Q: What is the target, and where does the binder sit on it?

A: It is an Hpt domain-containing protein from Rhodobacterales, possibly just one domain of it. The binder, a nanobody, is modelled against a mostly helical surface where hydrophobic side chains lie among charged ones.

Q: Here is the target sequence: MIDWDRVTRLRDDVGEDAFAEVKDMFVVETERVLSQFAAGGSGQWEEDFHSLKSSALNMGFEEVARLCQDAELRARTGAAGPADAAAVTASFKASMAAFEQGLAP

And the starting nanobody: QVQLVETGGGLVQPGGSLRLSCTASGYVFDFAIENWVRQAPGKGLEWLSGIRLANGNIYYVDSVKGRFTISRDNAKNTLYLQMNSLQPDDTAVYFCAREYEFFGRIIGTYWGQGTQVTVSS

Computed backbone of the complex, before any changes:
């Protein structure tokens, strides 16, 4: 679900203040895209899933990244849809809960 | 935090060459950009060149194209600037800087201490 080695390396490299900002930006941007999915999509499924995959990899959200990669591939053939969006949304919520738990002292 | 240390500055004659090195600590991430920036006496900072680590794309300010070459040794986590055809107006303190850019915003910029380059007869 979470690649904690990746999270730790990012945090060590950028420092605590910058890491907090990256985390907040990731949450805000991901929730914005997921809200567009809930409203019927942006019309750009492949691009949206690709962007989320990249962000998720950077933040160590490896399950979200995997689901986004699968959905991106389906989007290339016109096969992506609301089911892919729902799966990514559910994974993001569960991953975010695990992420917050793992950051707590 | 990532730490950066520049070396390779010094005194050279006009037309001469120098290679600057910048050794970084820490782990390299996909959204990192490494840059060379200089500050001439009494002037502001001037960005010279950058490399986006994720894809290797390289950028130069026009005034140094053809004279300066940026490169990187990933195994040594070291950034280089090869400077050729140096002229007195290239005299400056040269800094390396690592930027982290996320969602089109710079989230942090980390600087070395700088190395002096003096071009003089």
């Amino acid at each position: 679900m979470i690649d904690w080695d990746r999270v730790t390396r990012l945090r060590d490299d950028v420092g605590e203040d910058a890491f907090a900002e990256v985390k907040d930006m990731f949450v805000v941007e991901t929730e914005r895209v997921l809200s567009q999915f809930a409203a019927g999509g942006s019309g750009q499924w492949e691009e949206d899933f690709h962007s989320l995959k990249s962000s998720a990899l950077n933040m160590g959200f490896e399950e979200v990244a995997r689901l986004c990669q699968d959905a991106e591939l389906r989007a290339r053939t016109g096969a992506a849809g609301p089911a892919d969006a729902a799966a990514v949304t559910a994974s993001f919520k569960a991953s975010m809960a695990a992420f917050e738990q793992g950051l707590a002292p | 935090q990532v730490q950066l240390v520049e070396t390779g500055g010094g005194l050279v004659q006009p037309g001469g060459s120098l290679r600057l090195s910048c050794t970084a600590s820490g782990y390299v991430f996909d959204f990192a950009i490494e840059n060379w920036v200089r500050q001439a006496p009494g002037k502001g900072l001037e960005w010279l060149s950058g490399i986006r680590l994720a894809n290797g794309n390289i950028y130069y300010v026009d005034s140094v194209k053809g004279r300066f070459t940026i490169s990187r040794d990933n195994a040594k986590n070291t950034l280089y600037l090869q400077m050729n055809s140096l002229q007195p107006d290239d005299t400056a303190v040269y800094f390396c800087a690592r930027e982290y850019e996320f969602f089109g915003r710079i989230i942090g910029t980390y600087w070395g201490q700088g190395t002096q380059v003096t071009v003089s007869s």

How should I read the results?

A: Structures and binding effects alike are computed, not measured, and may be mistaken. Each round changes the parent sequence, meaning the best nanobody so far, and is compared with it. Numbering is sequential along each chain, not an antibody scheme.

Q: What does D30Y/Y100R/R105I do?

A: It scores far below the parent sequence. Originally, CDR1 Asp30 forms a salt bridge with target Arg6, while CDR3 Tyr100 and Arg105 rest against target Val14 and Met25, respectively. The variant has no reliable placement. Losing a charge pair and putting arginine beside valine may both contribute.

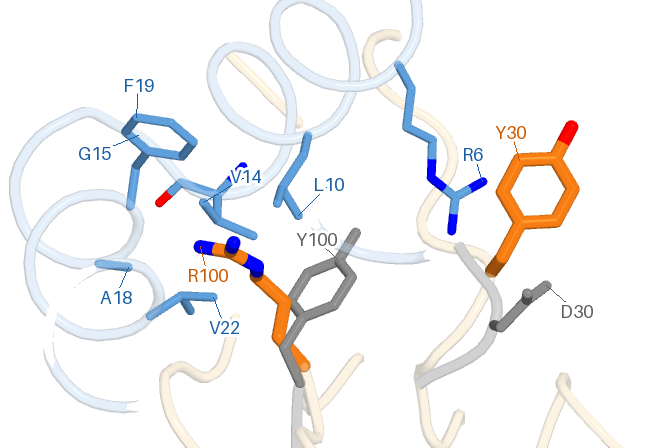
D30Y/Y100R is overlaid on the earlier pose, with old side chains gray, new ones orange and target residues, including Arg6 and Val14, blue. Throughout, dashed lines are the polar contacts of just the one model drawn; some don't hold up in repeat predictions, and the text doesn't count them.

Q: How about E99T, in CDR3?

A: It is expected to hurt. Neither glutamate nor threonine keeps a target contact here. Binder Tyr27 gains contact with target Arg6 and binder Phe103 loses target Ser55, suggesting an indirect effect through loop shape.

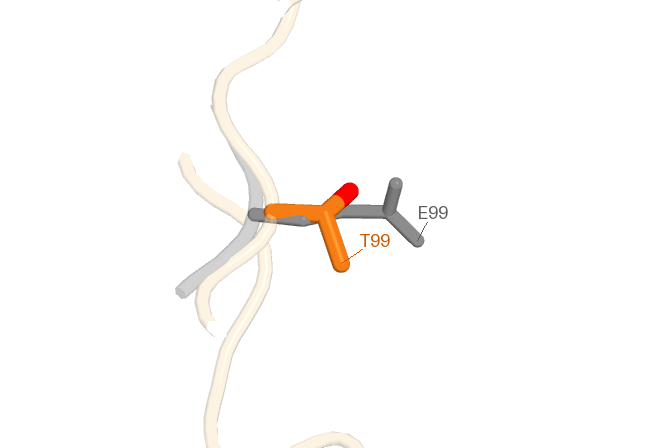
E99T is shown with no target residue close enough to draw.

Q: And I58T/F103K/I107V?

A: The predicted effect is neutral. CDR2 position 58 has no lasting contact either way. Binder Phe103 lies against target Met25, Phe26, Glu29 and Ser55, whereas lysine hydrogen-bonds to Ser51 and Ser55. Shortening binder Ile107 keeps target Val22 but trades Met25 for Glu21. The polar contacts may offset lost packing, and the parent sequence stays.

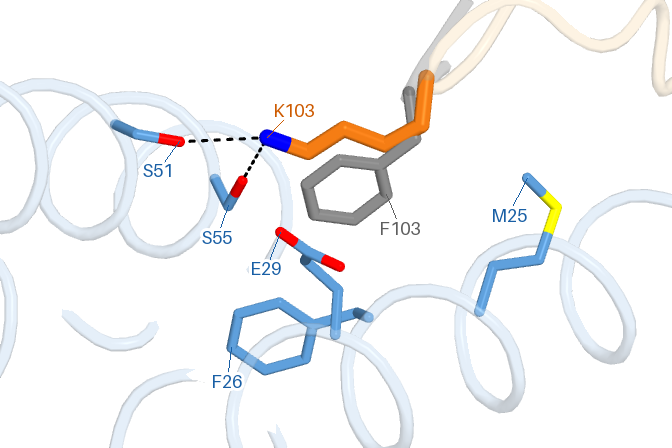
F103K appears beside target Met25, Phe26, Glu29, Ser51 and Ser55.

Q: What happens with Y27F/Y100L/Y110F?

A: A large predicted loss. In the parent sequence, Tyr27 hydrogen-bonds through its backbone to target Asp13, Tyr100 and Tyr110 both touch target Val14, and Tyr110 also bonds to that valine's backbone. The variant cannot be placed with confidence. The missing hydroxyls or the ring at 100 could matter, but this round cannot separate them.

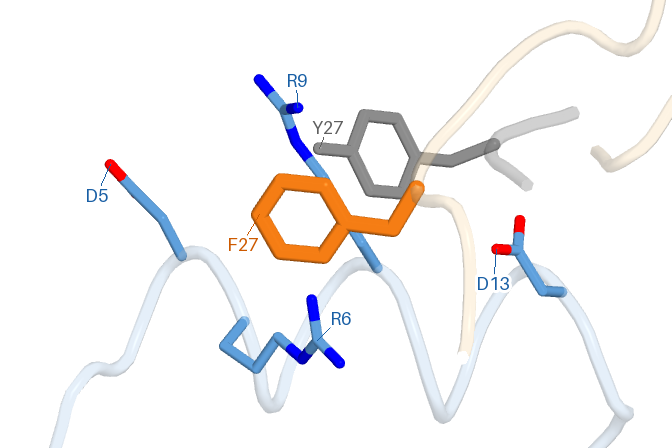
Y27F is drawn with target Asp5, Arg6, Arg9 and Asp13.

Q: What about G26E/Y27R/D30E, all in CDR1?

A: It scores below the parent sequence. Beforehand, binder Gly26 grazes target Asp13, next to the backbone bond from binder Tyr27, and binder Asp30 pairs with target Arg6. Afterwards the pose is uncertain. Glutamate preserves the charge at 30, so its extra length or the other changes may be responsible.

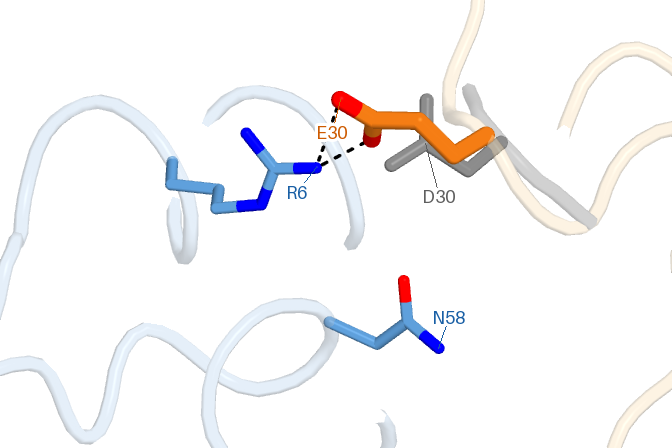
D30E is shown with target Arg6 and Asn58.

Q: How does I58T/I107V/G108P fare?

A: The predicted effect is negative. Binder position 58 still lacks steady contact, Val107 retains target Val22 and Met25, and Pro108 reaches target Ala18, which glycine does not. Since the other two changes also occur in a neutral round, proline's constraint on the CDR3 backbone is a plausible, unproven cause.

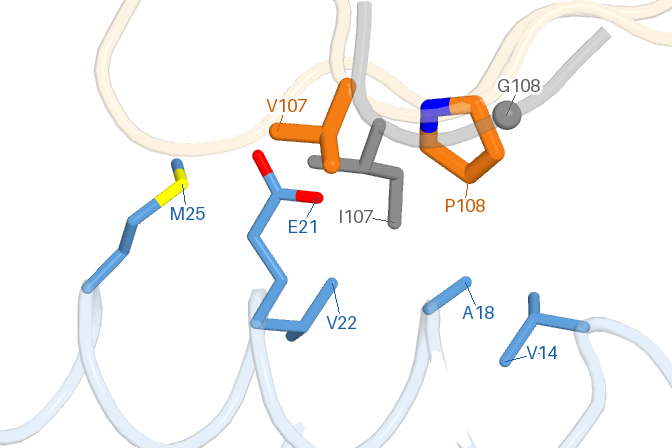
I107V/G108P appears with target residues including Ala18, Val22 and Met25.

Q: And F103L/I107V/G108K?

A: It scores above the parent sequence and replaces it. Binder Leu103 keeps target Met25 and Glu29 but gives up Phe26 and Ser55. Binder Val107 meets target Glu21 and Val22, leaving Met25, and binder Lys108 brushes target Val14 and Ala18.

Elsewhere, binder Tyr100 gains a hydrogen bond to target Asp13, binder Tyr110 leaves target Val14 to bond with Asp13's backbone, and binder Val2 loses its backbone bond there. CDR3 may be settling more favorably, though no single change can take the credit.

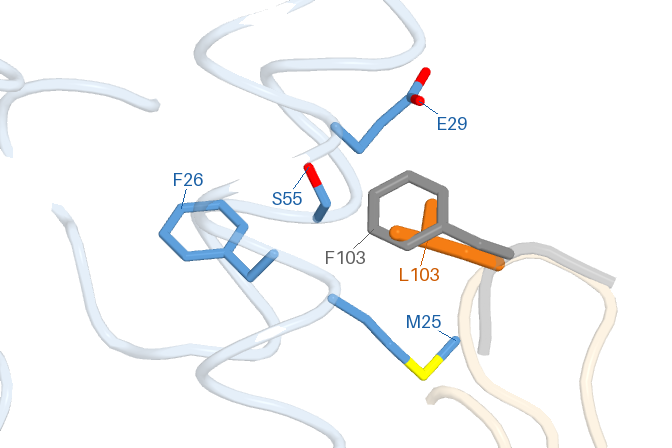
F103L is drawn beside target Met25, Phe26, Glu29 and Ser55.

Q: What does D30Y/F102G/V107A do from there?

A: It is expected to hurt greatly. In the parent sequence, Phe102 nestles among target Val22, Met25, Phe26, Ser55 and Met59, and binder Val107 touches target Glu21 and Val22. No dependable pose emerges. Glycine and alanine remove hydrophobic bulk, and tyrosine cannot replace Asp30's salt bridge to target Arg6, so each may cost something.

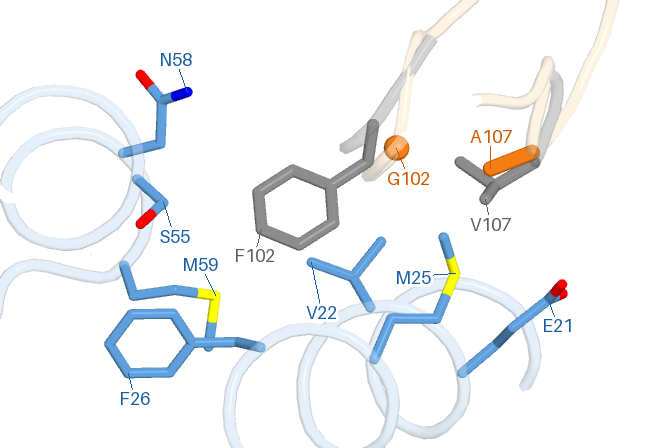
F102G/V107A is overlaid on the earlier pose near target Val22, Met25, Phe26 and Met59.

Q: How about F31Y/Y100N/R105E?

A: The predicted loss is large, and the variant's placement is unresolved. Beforehand, binder Phe31 contacts target Leu10 and Asn58, and binder Tyr100 engages target Asp13 and Val14. Binder Arg105 lies along target Met25 and pairs with Glu21. Glutamate could repel that acid, while asparagine offers less packing surface than tyrosine.

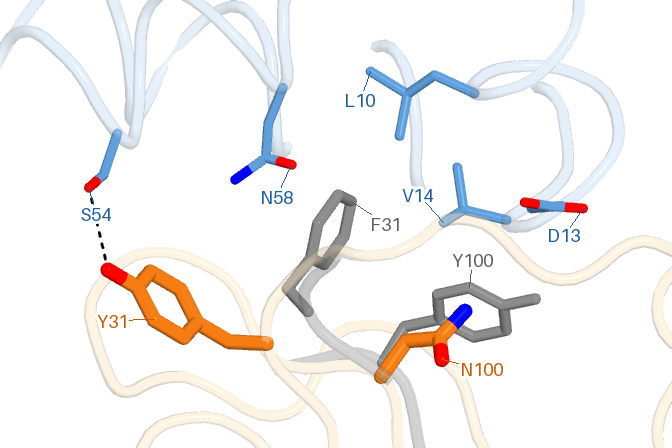
F31Y/Y100N appears with target residues including Leu10, Asp13, Val14 and Asn58.

Q: What comes of Y100P/R105K/Y110R?

A: It scores far below the parent sequence. Binder Lys105 preserves the contacts with target Glu21 and Met25, and binder Arg110 still bonds to target Asp13's backbone. Binder Pro100 keeps target Val14 but loses Asp13.

CDR1 and the N-terminus also shift. Binder Gln1, Tyr27 and Val28 lose contacts with target Asp12, Asp13 and Arg9, respectively, as binder Phe29 moves onto target Leu10 and Asp13. Both the lost tyrosine and this rearrangement may matter.

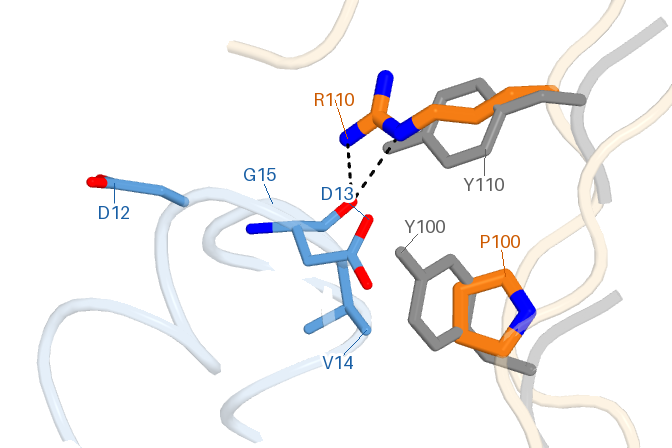
Y100P/Y110R is shown with target Asp12, Asp13, Val14 and Gly15.

Q: And F102Y/R105Q/Y110W?

A: The predicted effect is strongly negative, with no trustworthy pose to inspect. Binder Tyr102 would bring a hydroxyl into largely hydrophobic surroundings, Gln105 lacks the charge that pairs with target Glu21, and Trp110 lacks tyrosine's hydroxyl for bonding to target Asp13's backbone. Any of these could contribute.

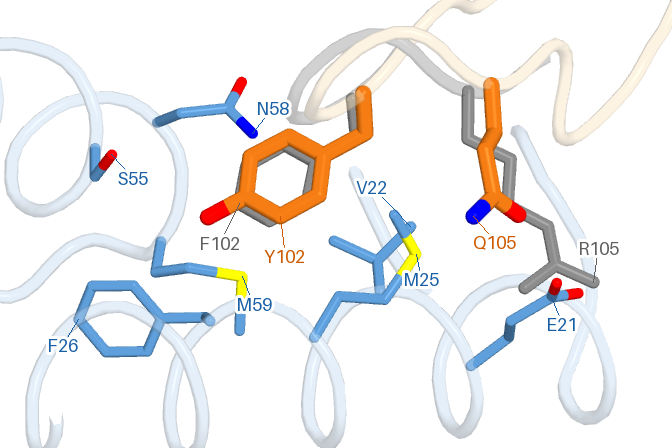
F102Y/R105Q is drawn near target Glu21, Val22, Met25, Phe26 and Met59.

Q: What about G26A/F102M/Y110R?

A: It brings a large predicted loss. Binder Ala26 still grazes target Asp13, and binder Arg110 keeps the bond to its backbone. Binder Met102 holds target Val22, Met25 and Phe26 but loses Ser55 and Met59, perhaps filling the space less well than a ring. Binder Gln1, Tyr27 and Val28 again lose contacts as Phe29 moves in. Both rounds with this shift share Y110R, though neither isolates it.

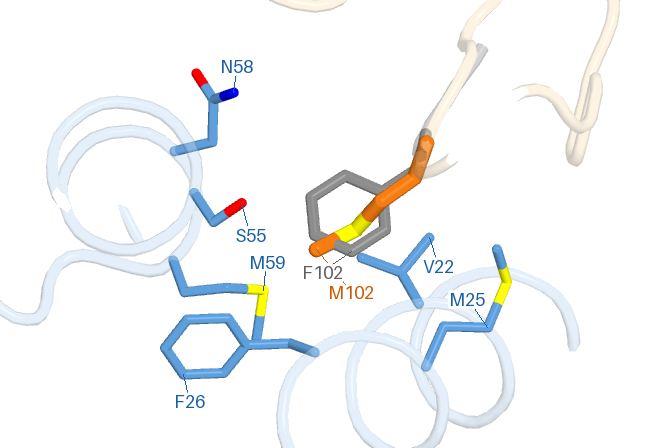
F102M appears among target Val22, Met25, Phe26, Ser55, Asn58 and Met59.

Q: How does E99T fare in this parent sequence?

A: Again it is expected to hurt. Neither side chain holds a target contact, and binder Val28 loses its packing against target Asp13. The contacts explain little, so the glutamate may support the nanobody's own structure.

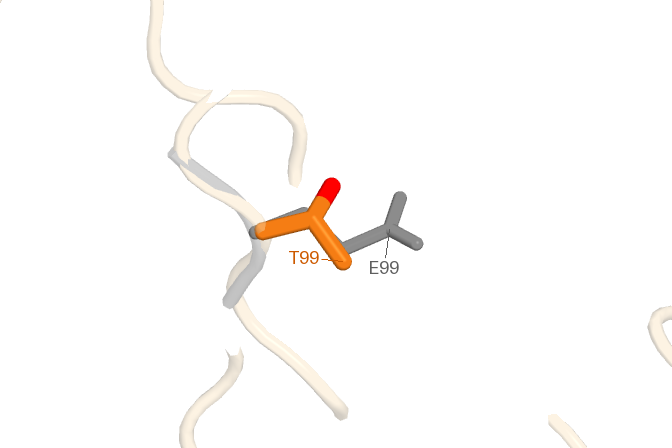
E99T is shown without target residues, none being near enough.

Q: And Y27Q?

A: It scores about level with the parent sequence, which is retained. The hydrogen bond to target Asp13 comes from the binder's backbone and survives, which probably explains the tolerance. Binder Lys108 gains packing against target Val14, while binder Val28 loses target Leu10.

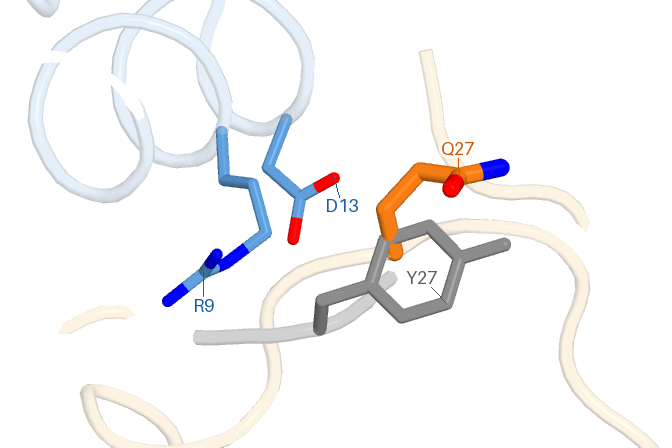
Y27Q is drawn with target Arg9 and Asp13.

Q: What does F31I do?

A: It gives a large predicted gain and is carried forward. Binder Phe31 touches target Leu10 and Asn58, whereas isoleucine keeps only Asn58, and binder Lys108 settles against target Val14. A smaller, branched hydrophobic residue may fit this CDR1 position better than a ring, although the contacts alone do not explain so large an effect.

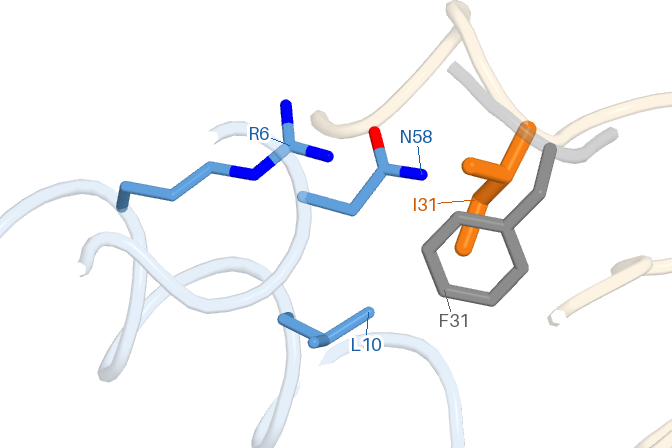
F31I appears beside target Arg6, Leu10 and Asn58.

Q: How about G26R?

A: The predicted effect is negative. Where glycine only skims target Asp13, arginine leans on Asp12 and forms salt bridges with both acids. However, binder Gln1 and Tyr27 lose their backbone bonds, binder Val28 leaves target Arg9, and binder Phe29 moves onto target Arg6 and Leu10. The new charge pairs apparently fail to repay that disruption.

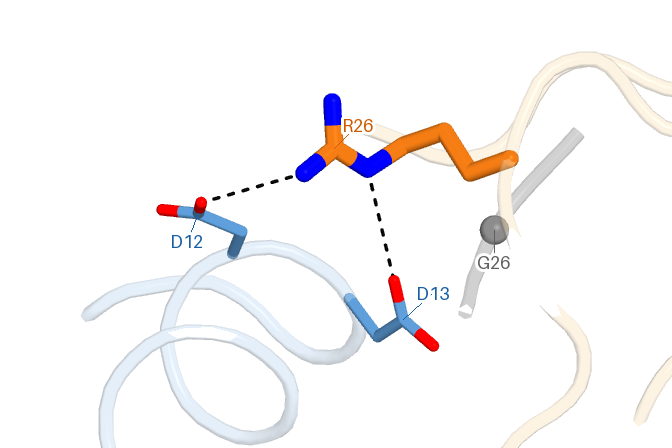
G26R is shown with target Asp12 and Asp13.

Q: Which design comes out best overall?

A: The one carrying F31I/F103L/I107V/G108K. It scores far above the start, and its interface is confidently predicted.

Its sequence is: QVQLVETGGGLVQPGGSLRLSCTASGYVFDIAIENWVRQAPGKGLEWLSGIRLANGNIYYVDSVKGRFTISRDNAKNTLYLQMNSLQPDDTAVYFCAREYEFLGRIVKTYWGQGTQVTVSS

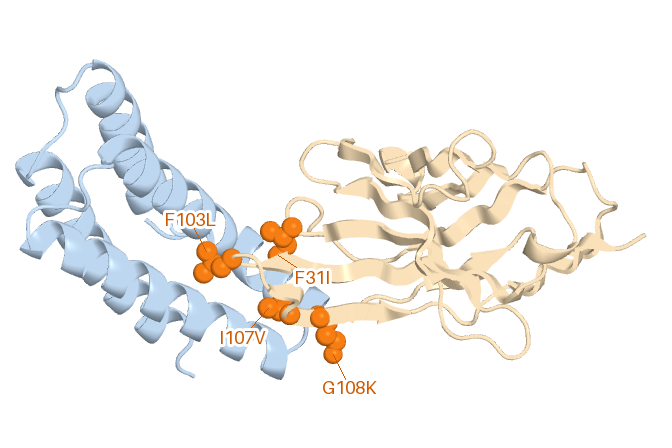
The final complex shows the target in pale blue and the binder in pale orange, with side chains that differ from the start as orange spheres.

Q: So what does this target want from a binder?

A: In CDR3, the predictions favor Phe102 in the hydrophobic patch of target Val22, Met25, Phe26 and Met59, supported by the binder's aliphatic Leu103 and Val107. They favor tyrosines at binder positions 100 and 110 to hydrogen-bond with target Asp13, and a positive charge at 105 facing target Glu21. Binder Lys108 fits beside target Val14 and Ala18. Most of that evidence comes from combined changes.

In CDR1, they favor isoleucine at 31 against target Asn58, aspartate at 30 opposite target Arg6, and glycine at 26, with the nearby backbone bonds to target Asp12 and Asp13 intact. Binder position 27 tolerates glutamine. The predictions argue against threonine at 99, probably proline at 108, stripping the aromatic residues at 100, 102 and 110, and adding salt bridges at the expense of those backbone bonds.